# Reworking a minibinder against a blue copper protein

The target is a blue (type 1) copper domain-containing protein from Betaproteobacteria.

Target sequence: MQTKSIARGLRAGLLATALAGGAAVAAEHEVRIVQYAYAPAELTIKAGDTVTWINGEKRVSHSVLFSATGEESERFFPGERWSRTFDQPGRFEYRCGPHPEMKGLVVVEP

Starting design, a 79-residue minibinder: SNRALFRRLTATPAGQYAALDLLRERAEEASPDFRSDIEYVIAKMAEAFSSGTFRRHEARFEGMFVAVMGRWEDEQAAR

Computed backbone of the complex, before any changes:
Amino acid sequence: MQTKSIARGLRAGLLATALAGGAAVAAEHEVRIVQYAYAPAELTIKAGDTVTWINGEKRVSHSVLFSATGEESERFFPGERWSRTFDQPGRFEYRCGPHPEMKGLVVVEP
Amino acid sequence: SNRALFRRLTATPAGQYAALDLLRERAEEASPDFRSDIEYVIAKMAEAFSSGTFRRHEARFEGMFVAVMGRWEDEQAAR
């Protein structure tokens, strides 16, 4: 007859320690798209944070096209969303691919 | 409904071609901005049909189809 209750305390202690050390979780931010505009048009975040664009239009798709690199997201249709994590500090100017007058900016602080 | 139409058309390979042809007809009638959306959906659906990945993403394609077809109906009603 063997009891398997050994070492539960050590594992629980390690889990508790891991939870206490997890405070540096990257933040998440939202940009809504309505009426052919990014809201907010300028967003300031920290390096490591993630931005999610949410298409709030009824019928129209949008995208995020970064001006410096030419990298463009997939188009996202009404109710869809697209996310990107920004690991490097800098200013990331973007626009909508199909709607070049729709402009935005992500400012990433260290 | 456009959801029911999508499901009916895409149930078979022949219907998949018919769905693309319908979208192509709508693209020919659309304004440049709207046409760009229709053409994007055509390209993505056609790629998914040919690569065998359509069913993996079927709900997303249904949503795209419904959005495009709904916009076409809205534009017709505004005329």
């Amino acid at each position: 007859m063997q009891t398997k209750s050994i070492a539960r305390g050590l594992r629980a202690g390690l889990l508790a320690t891991a939870l206490a050390g997890g405070a540096a979780v990257a933040a998440e931010h939202e940009v809504r798209i309505v009426q052919y505009a990014y809201a907010p048009a300028e967003l300031t975040i920290k390096a490591g944070d993630t931005v999610t664009w949410i298409n709030g239009e009824k019928r129209v798709s949008h995208s995020v096209l970064f001006s410096a690199t030419g990298e463009e997201s997939e188009r996202f249709f009404p109710g869809e969303r697209w996310s990107r994590t920004f690991d490097q500090p800098g200013r990331f100017e973007y626009r909508c691919g199909p709607h070049p007058e729709m402009k935005g900016l992500v400012v990433v602080e260290p | 409904s456009n959801r029911a139409l999508f499901r009916r058309l895409t149930a078979t390979p022949a219907g998949q071609y018919a769905a693309l042809d319908l979208l192509r007809e709508r693209a020919e009638e659309a304004s440049p901005d709207f046409r760009s959306d229709i053409e994007y959906v055509i390209a993505k659906m056609a790629e998914a049909f040919s690569s065998g990945t359509f069913r993996r993403h079927e709900a997303r394609f249904e949503g795209m189809f419904v959005a495009v077809m709904g916009r076409w109906e809205d534009e017709q009603a505004a005329r």

The site is mostly loops. It includes the target's Y36, K58 to S61, E74 to P78, P98 and H99, plus E80 on a strand, so charged groups lie close to an aromatic ring, F77. The binder meets this surface with its third and fourth helices.

Every structure and outcome here is computed from models of the complex, not measured. Each trial makes replacements in the working design, the best so far, and is compared with it.

## Trial 1

The binder changes from R to E at position 56 and A to K at position 59. By the model, it is about as likely to bind as before. Neither helix 4 position has a steady target contact with either side chain, which may be why the charge changes matter so little. The starting sequence remains the working design.

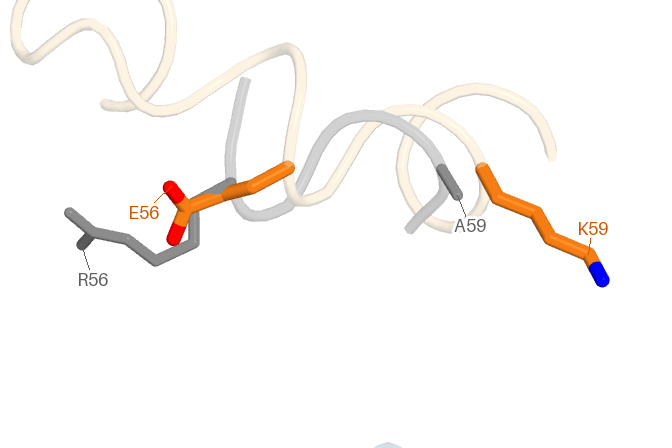
R to E at position 56 and A to K at position 59, with old side chains gray and new ones orange; target residues, blue in these close-ups, are too distant to appear. Only one of the repeated predictions is pictured each time, with dashes for its possible hydrogen bonds; only those that persist from model to model count as bonds in the text.

## Trial 2

Next come V to L at position 41 and A to Y at position 67, a pair that is inferior by the score. In the working design, V41 rests against the target's F77 and A67 against its P78. Both replacements add bulk and could crowd these neighboring residues, though the model cannot place the variant with confidence. Neither is kept.

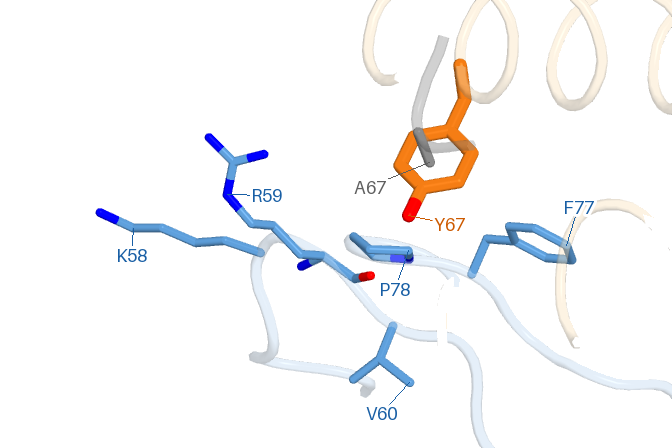
A to Y at position 67, near the target's R59, F77 and P78.

## Trial 3

With D to L at position 33, R to L at position 60 and D to E at position 74, the binder is far less likely to bind, by the model. No reliable pose emerges, and all three are dropped.

Binder D33 hydrogen-bonds to the target's H99, while binder R60 pairs with target E80 and hydrogen-bonds to the backbone of target R75. Leucine can do none of this, a plausible cause of the decline. The change at 74 preserves the negative charge facing the target's R59.

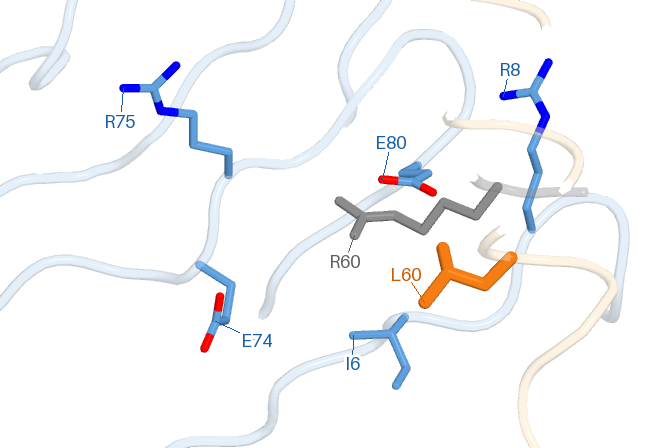
R to L at position 60, with the target's E74, R75 and E80.

## Trial 4

Replacing K with N at position 44 and G with W at position 70 gives an inferior design by the score. Binder K44 forms a salt bridge with the target's E74, which neutral asparagine cannot reproduce. Tryptophan puts a large ring where glycine only grazed the target's R59. With the pose uncertain, either could be responsible, and both are discarded.

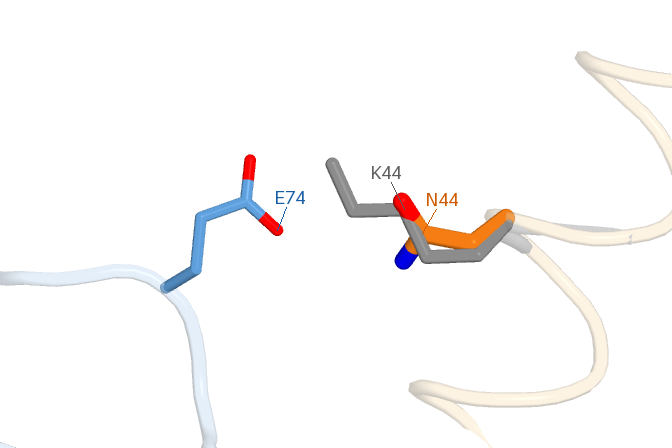
K to N at position 44, laid onto the earlier pose beside the target's E74.

## Trial 5

This trial combines Y to F at position 40, K to L at position 44 and G to S at position 70. The model finds binding much less likely.

Binder Y40 lies against the target's R75 and F77, hydrogen-bonding to target E74 and the R75 backbone. Phenylalanine keeps the ring but lacks the hydroxyl, and leucine removes the charge at 44. Those polar losses may outweigh the small addition at 70 near target R59, but there is no dependable pose to check. The working design stands.

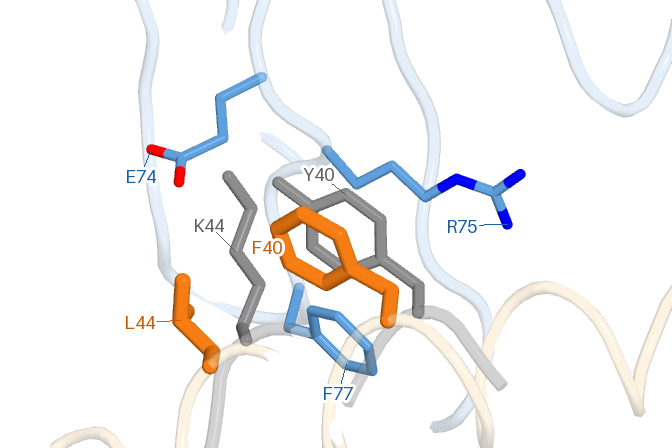
Y to F at position 40 and K to L at position 44, by the target's E74, R75 and F77.

## Trial 6

The replacements are D to E at position 37, K to Q at position 44 and A to D at position 67. By the score, the result is far inferior, and it is set aside without a convincing pose.

Binder D37 hydrogen-bonds to the side chain and backbone of the target's S61, pairs with its R75 and touches its F77. Glutamate has the same charge but may overshoot that arrangement. The variant also neutralizes position 44 and puts a charge beside the target's nonpolar P78.

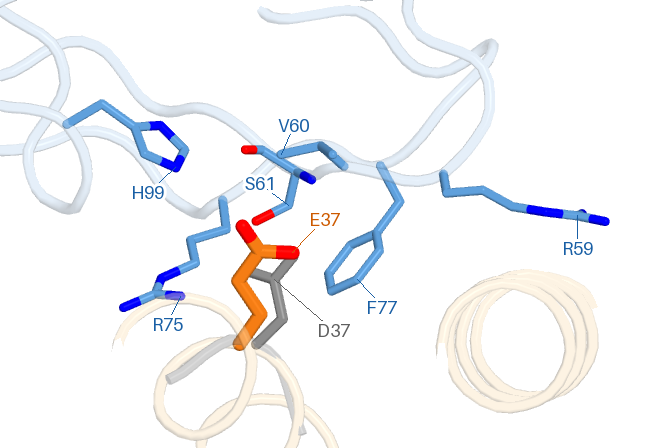
D to E at position 37, laid onto the earlier pose among the target's S61, R75 and F77.

## Trial 7

Here D goes to S at position 37, K to L at position 44 and D to N at position 74, leaving the binder far less likely to bind, by the model. The original side chains form salt bridges with the target's R75, E74 and R59, respectively, and every replacement is neutral. Their combined loss could explain why no clear pose is found. None carries forward.

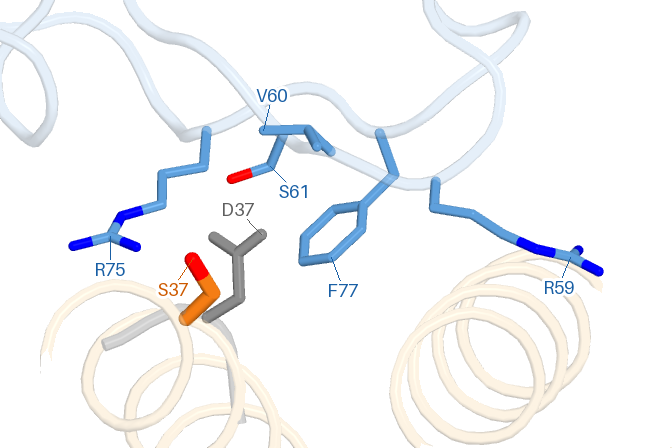
D to S at position 37, laid onto the earlier pose near the target's S61 and R75.

## Trial 8

D to K at position 37 comes with G to W at position 70, and the score marks the pair as greatly inferior. Lysine puts a positive charge where aspartate paired with the target's positive R75, so repulsion is a reasonable guess. The pose is unresolved, however, and the tryptophan near target R59 may contribute. Both are left behind.

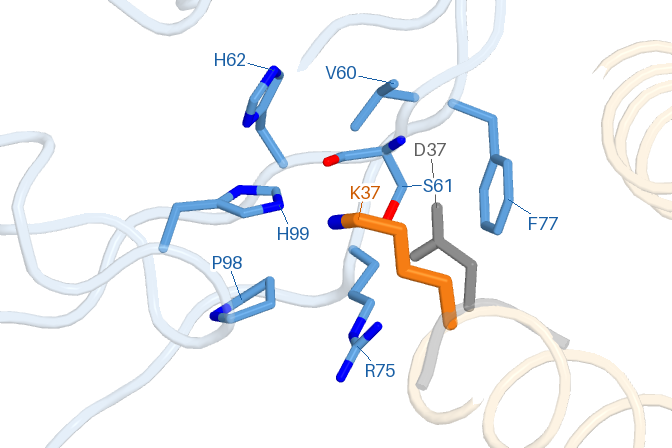
D to K at position 37, laid onto the earlier pose by the target's S61, R75 and H99.

## Trial 9

After D to G at position 37 and R to L at position 60, binding is far less likely, by the model. Both original residues hold the target's R75, D37 through its charge and R60 through its backbone. Glycine and leucine give up those interactions, along with the polar links to target S61 and E80, which probably explains the lack of a firm pose. The working design is unchanged.

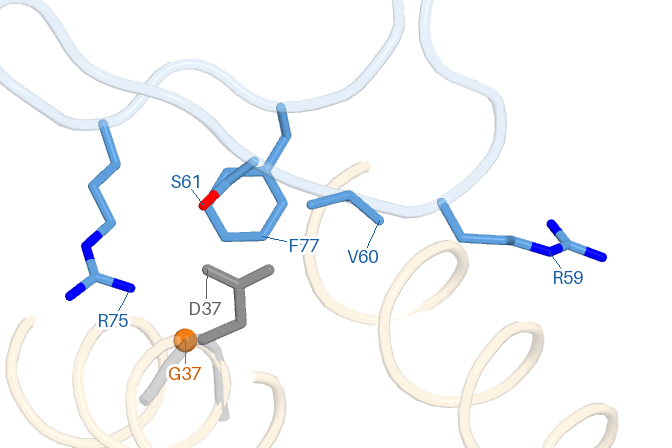
D to G at position 37, laid onto the earlier pose with the target's S61, R75 and F77.

## Trial 10

Changing D to Q at position 33 and R to E at position 60 proves far inferior by the score. Glutamine can still form hydrogen bonds, but is longer than the aspartate that meets the target's H99. Glutamate at 60 would face the like charge of target E80. That repulsion is plausible, though the model offers no trustworthy placement. Neither replacement stays.

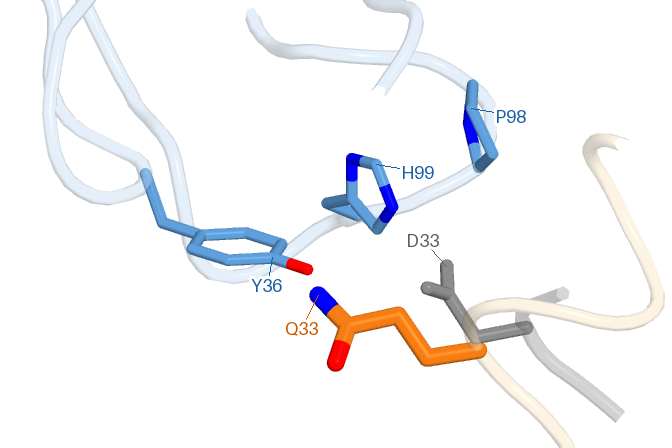
D to Q at position 33, beside the target's Y36, P98 and H99.

## Trial 11

The binder takes D to N at position 33 and R to P at position 71. By the model, it is less likely to bind. Asparagine keeps aspartate's shape near the target's H99 but loses its charge. Proline removes the long side chain lying against target R59 and may distort helix 4. The pose is doubtful, and the pair is dropped.

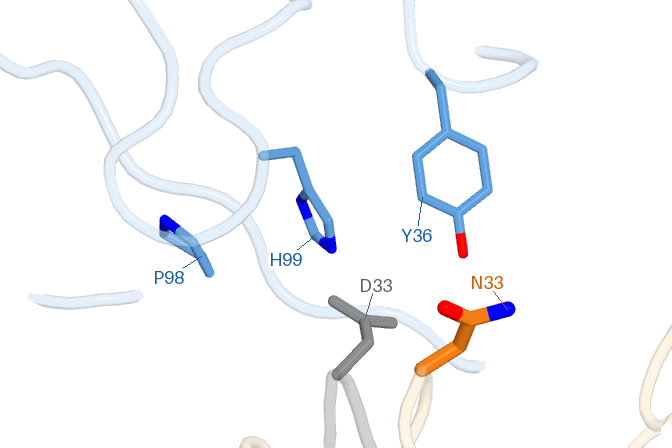
D to N at position 33, near the target's Y36 and H99.

## Trial 12

Three replacements arrive together: D to Q at position 33, D to V at position 37 and A to F at position 67. The design is far inferior by the score and is not kept.

Valine cannot reproduce D37's bonds to the target's S61 and R75, glutamine alters the partner for target H99, and phenylalanine may crowd target P78. Without a credible pose, these remain possibilities.

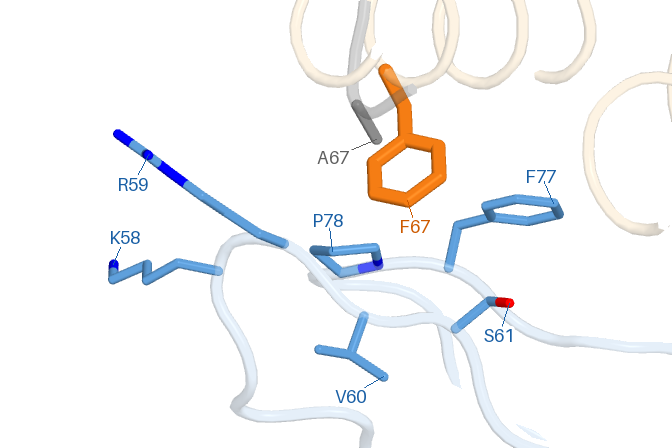
A to F at position 67, with the target's R59, F77 and P78.

## Trial 13

With G to E at position 70 and R to H at position 71, the binder is more likely to bind, by the model.

Where glycine barely reached the target's R59, E70 forms a salt bridge with it. H71 lies against the same residue, as arginine did, but with less positive charge. Binder V68 also gains contact with target F77. Better charge matching around R59 is a likely explanation, though neither replacement is tested alone. This becomes the working design.

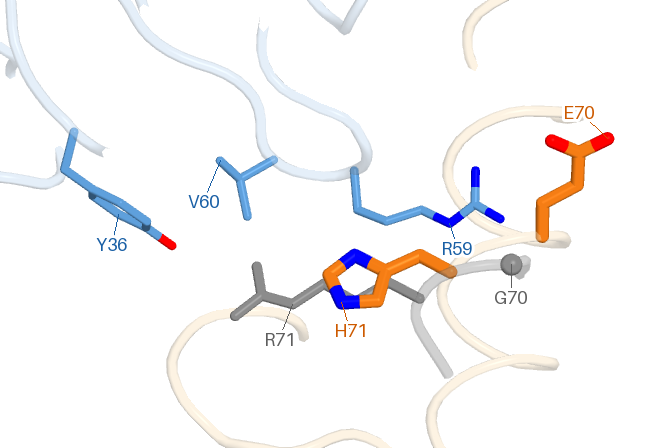
G to E at position 70 and R to H at position 71, by the target's Y36, R59 and V60.

## Trial 14

Y to R at position 40 and A to H at position 67 together make a far inferior design by the score. Arginine removes the ring that rests on the target's R75 and F77, and brings positive charge toward R75. Histidine needs more room than A67, which now just brushes target F77. Either might account for the unsettled pose, and neither is adopted.

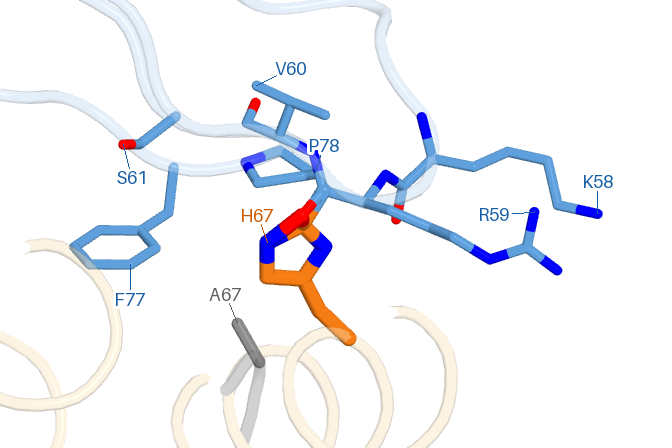
A to H at position 67, near the target's R59, F77 and P78.

## Trial 15

The trial makes A to L at position 19, H to R at position 71 and D to E at position 74. Binding becomes much less likely, by the model, and the working design stays.

The contacts do not explain so large a drop. A19, in helix 2, has no steady target contact, arginine at 71 previously packed against the target's R59, and position 74 stays acidic. Leucine might disturb the binder's own packing, but the variant has no reliable pose.

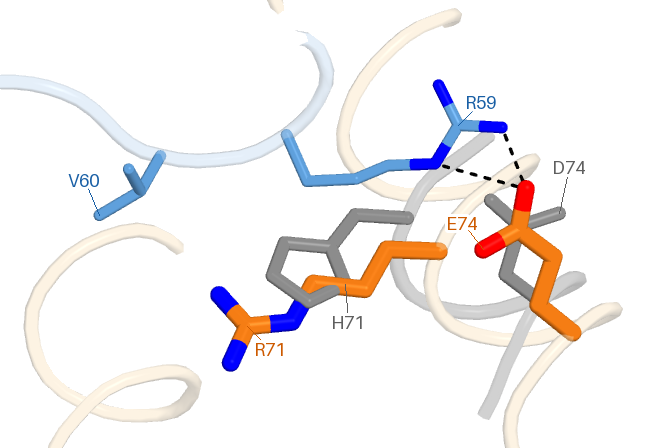
H to R at position 71 and D to E at position 74, beside the target's R59 and V60.

## Trial 16

Swapping V for M at position 41 and R for N at position 60 is far inferior by the score. Methionine remains nonpolar but is longer than the valine touching the target's F77. Asparagine lacks arginine's charge for target E80 and may fall short of the target's R75 backbone. The model cannot settle on a placement, and both are discarded.

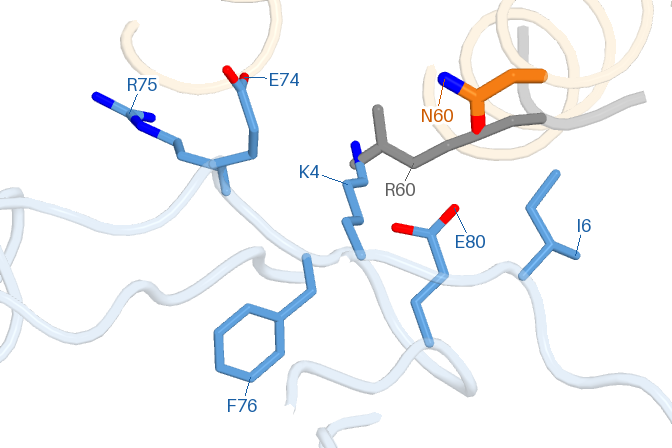
R to N at position 60, with the target's E74, R75 and E80.

## Trial 17

For R to E at position 60 with D to N at position 74, the model says binding is far less likely. Glutamate again reverses the charge facing the target's E80, while asparagine gives up a salt bridge to target R59. The pose is uncertain, but every variant lacking R60 has fallen sharply, suggesting that it matters. Neither change is retained.

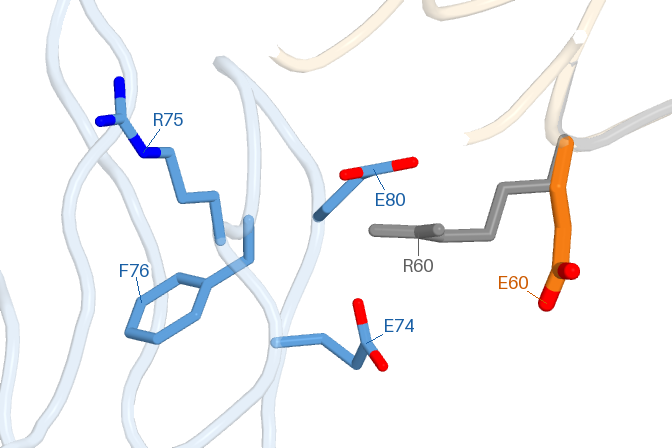
R to E at position 60, laid onto the earlier pose near the target's E74, R75 and E80.

## Trial 18

Next are A to V at position 67 and D to W at position 74. By the score, this design is far superior.

V67 packs against the target's P78, where alanine only skimmed F77. W74 trades the salt bridge with target R59 for packing against it, a pairing that often suits aromatic rings and arginine. Binder V68 loses touch with target F77. The new packing may more than repay the losses, though the credit cannot be divided. Both replacements enter the working design.

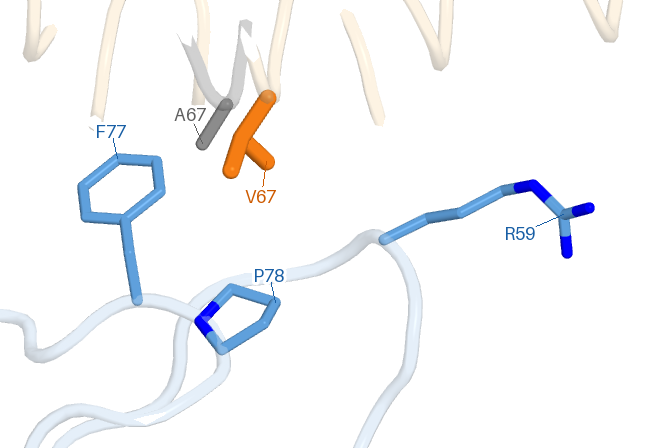
A to V at position 67, among the target's R59, F77 and P78.

## Trial 19

The replacements are F to L at position 34, V back to A at position 67 and W to E at position 74. The binder is more likely to bind, by the model, and all three are kept.

Binder E74 forms salt bridges with both K58 and R59 of the target, whereas tryptophan packed against R59. A67 returns to a glancing contact with target F77, and binder V68 regains that ring. Binder D33 now packs against target Y36 and V60, while binder S36 loses a backbone hydrogen bond to target R75.

Position 34 has no steady target contact before or after, so any effect is probably indirect. Glutamate at 74 also appeared in trials 3 and 15, so its value may depend on the accompanying residues.

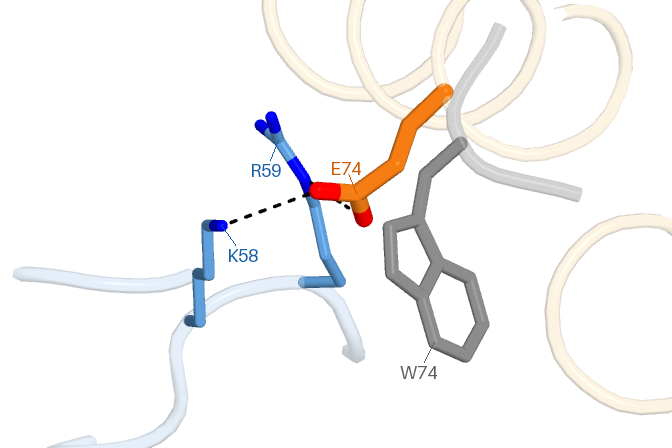
W to E at position 74, facing the target's K58 and R59.

## What the target wants

The best design overall comes from trial 19: SNRALFRRLTATPAGQYAALDLLRERAEEASPDLRSDIEYVIAKMAEAFSSGTFRRHEARFEGMFVAVMEHWEEEQAAR

It carries L34, E70, H71 and E74 as its changes from the start. It is far superior to the starting design by the score, and its interface is modeled with confidence.

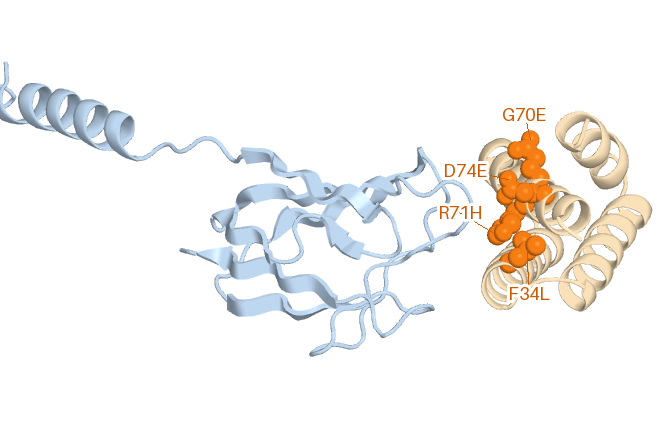
The final complex, with the target pale blue, the binder pale orange and side chains that differ from the start as orange spheres.

Because replacements came in groups, lessons about single positions are inferences. On helix 3, the predictions favor short acidic side chains: binder D37 for the target's S61 and R75, and binder D33 for its Y36 and H99. Binder S36 adds a hydrogen bond to target R75, and Y40 supplies both a ring and a hydroxyl beside it. Nonpolar V41, M64 and V68 of the binder gather around the target's F77.

On helix 4, the predictions favor a long positive side chain at binder position 60, where arginine pairs with the target's E74 and E80. The target's K58 and R59 suit the opposite charge, provided by glutamates at binder positions 70 and 74, with H71 packed alongside. Tryptophan at 74 is also compatible with a strong prediction.

The predictions favor keeping binder position 67 small and nonpolar, as alanine or valine. They argue against rings or charge there, against proline within helix 4, and against giving up the binder's D33, D37, Y40 or R60.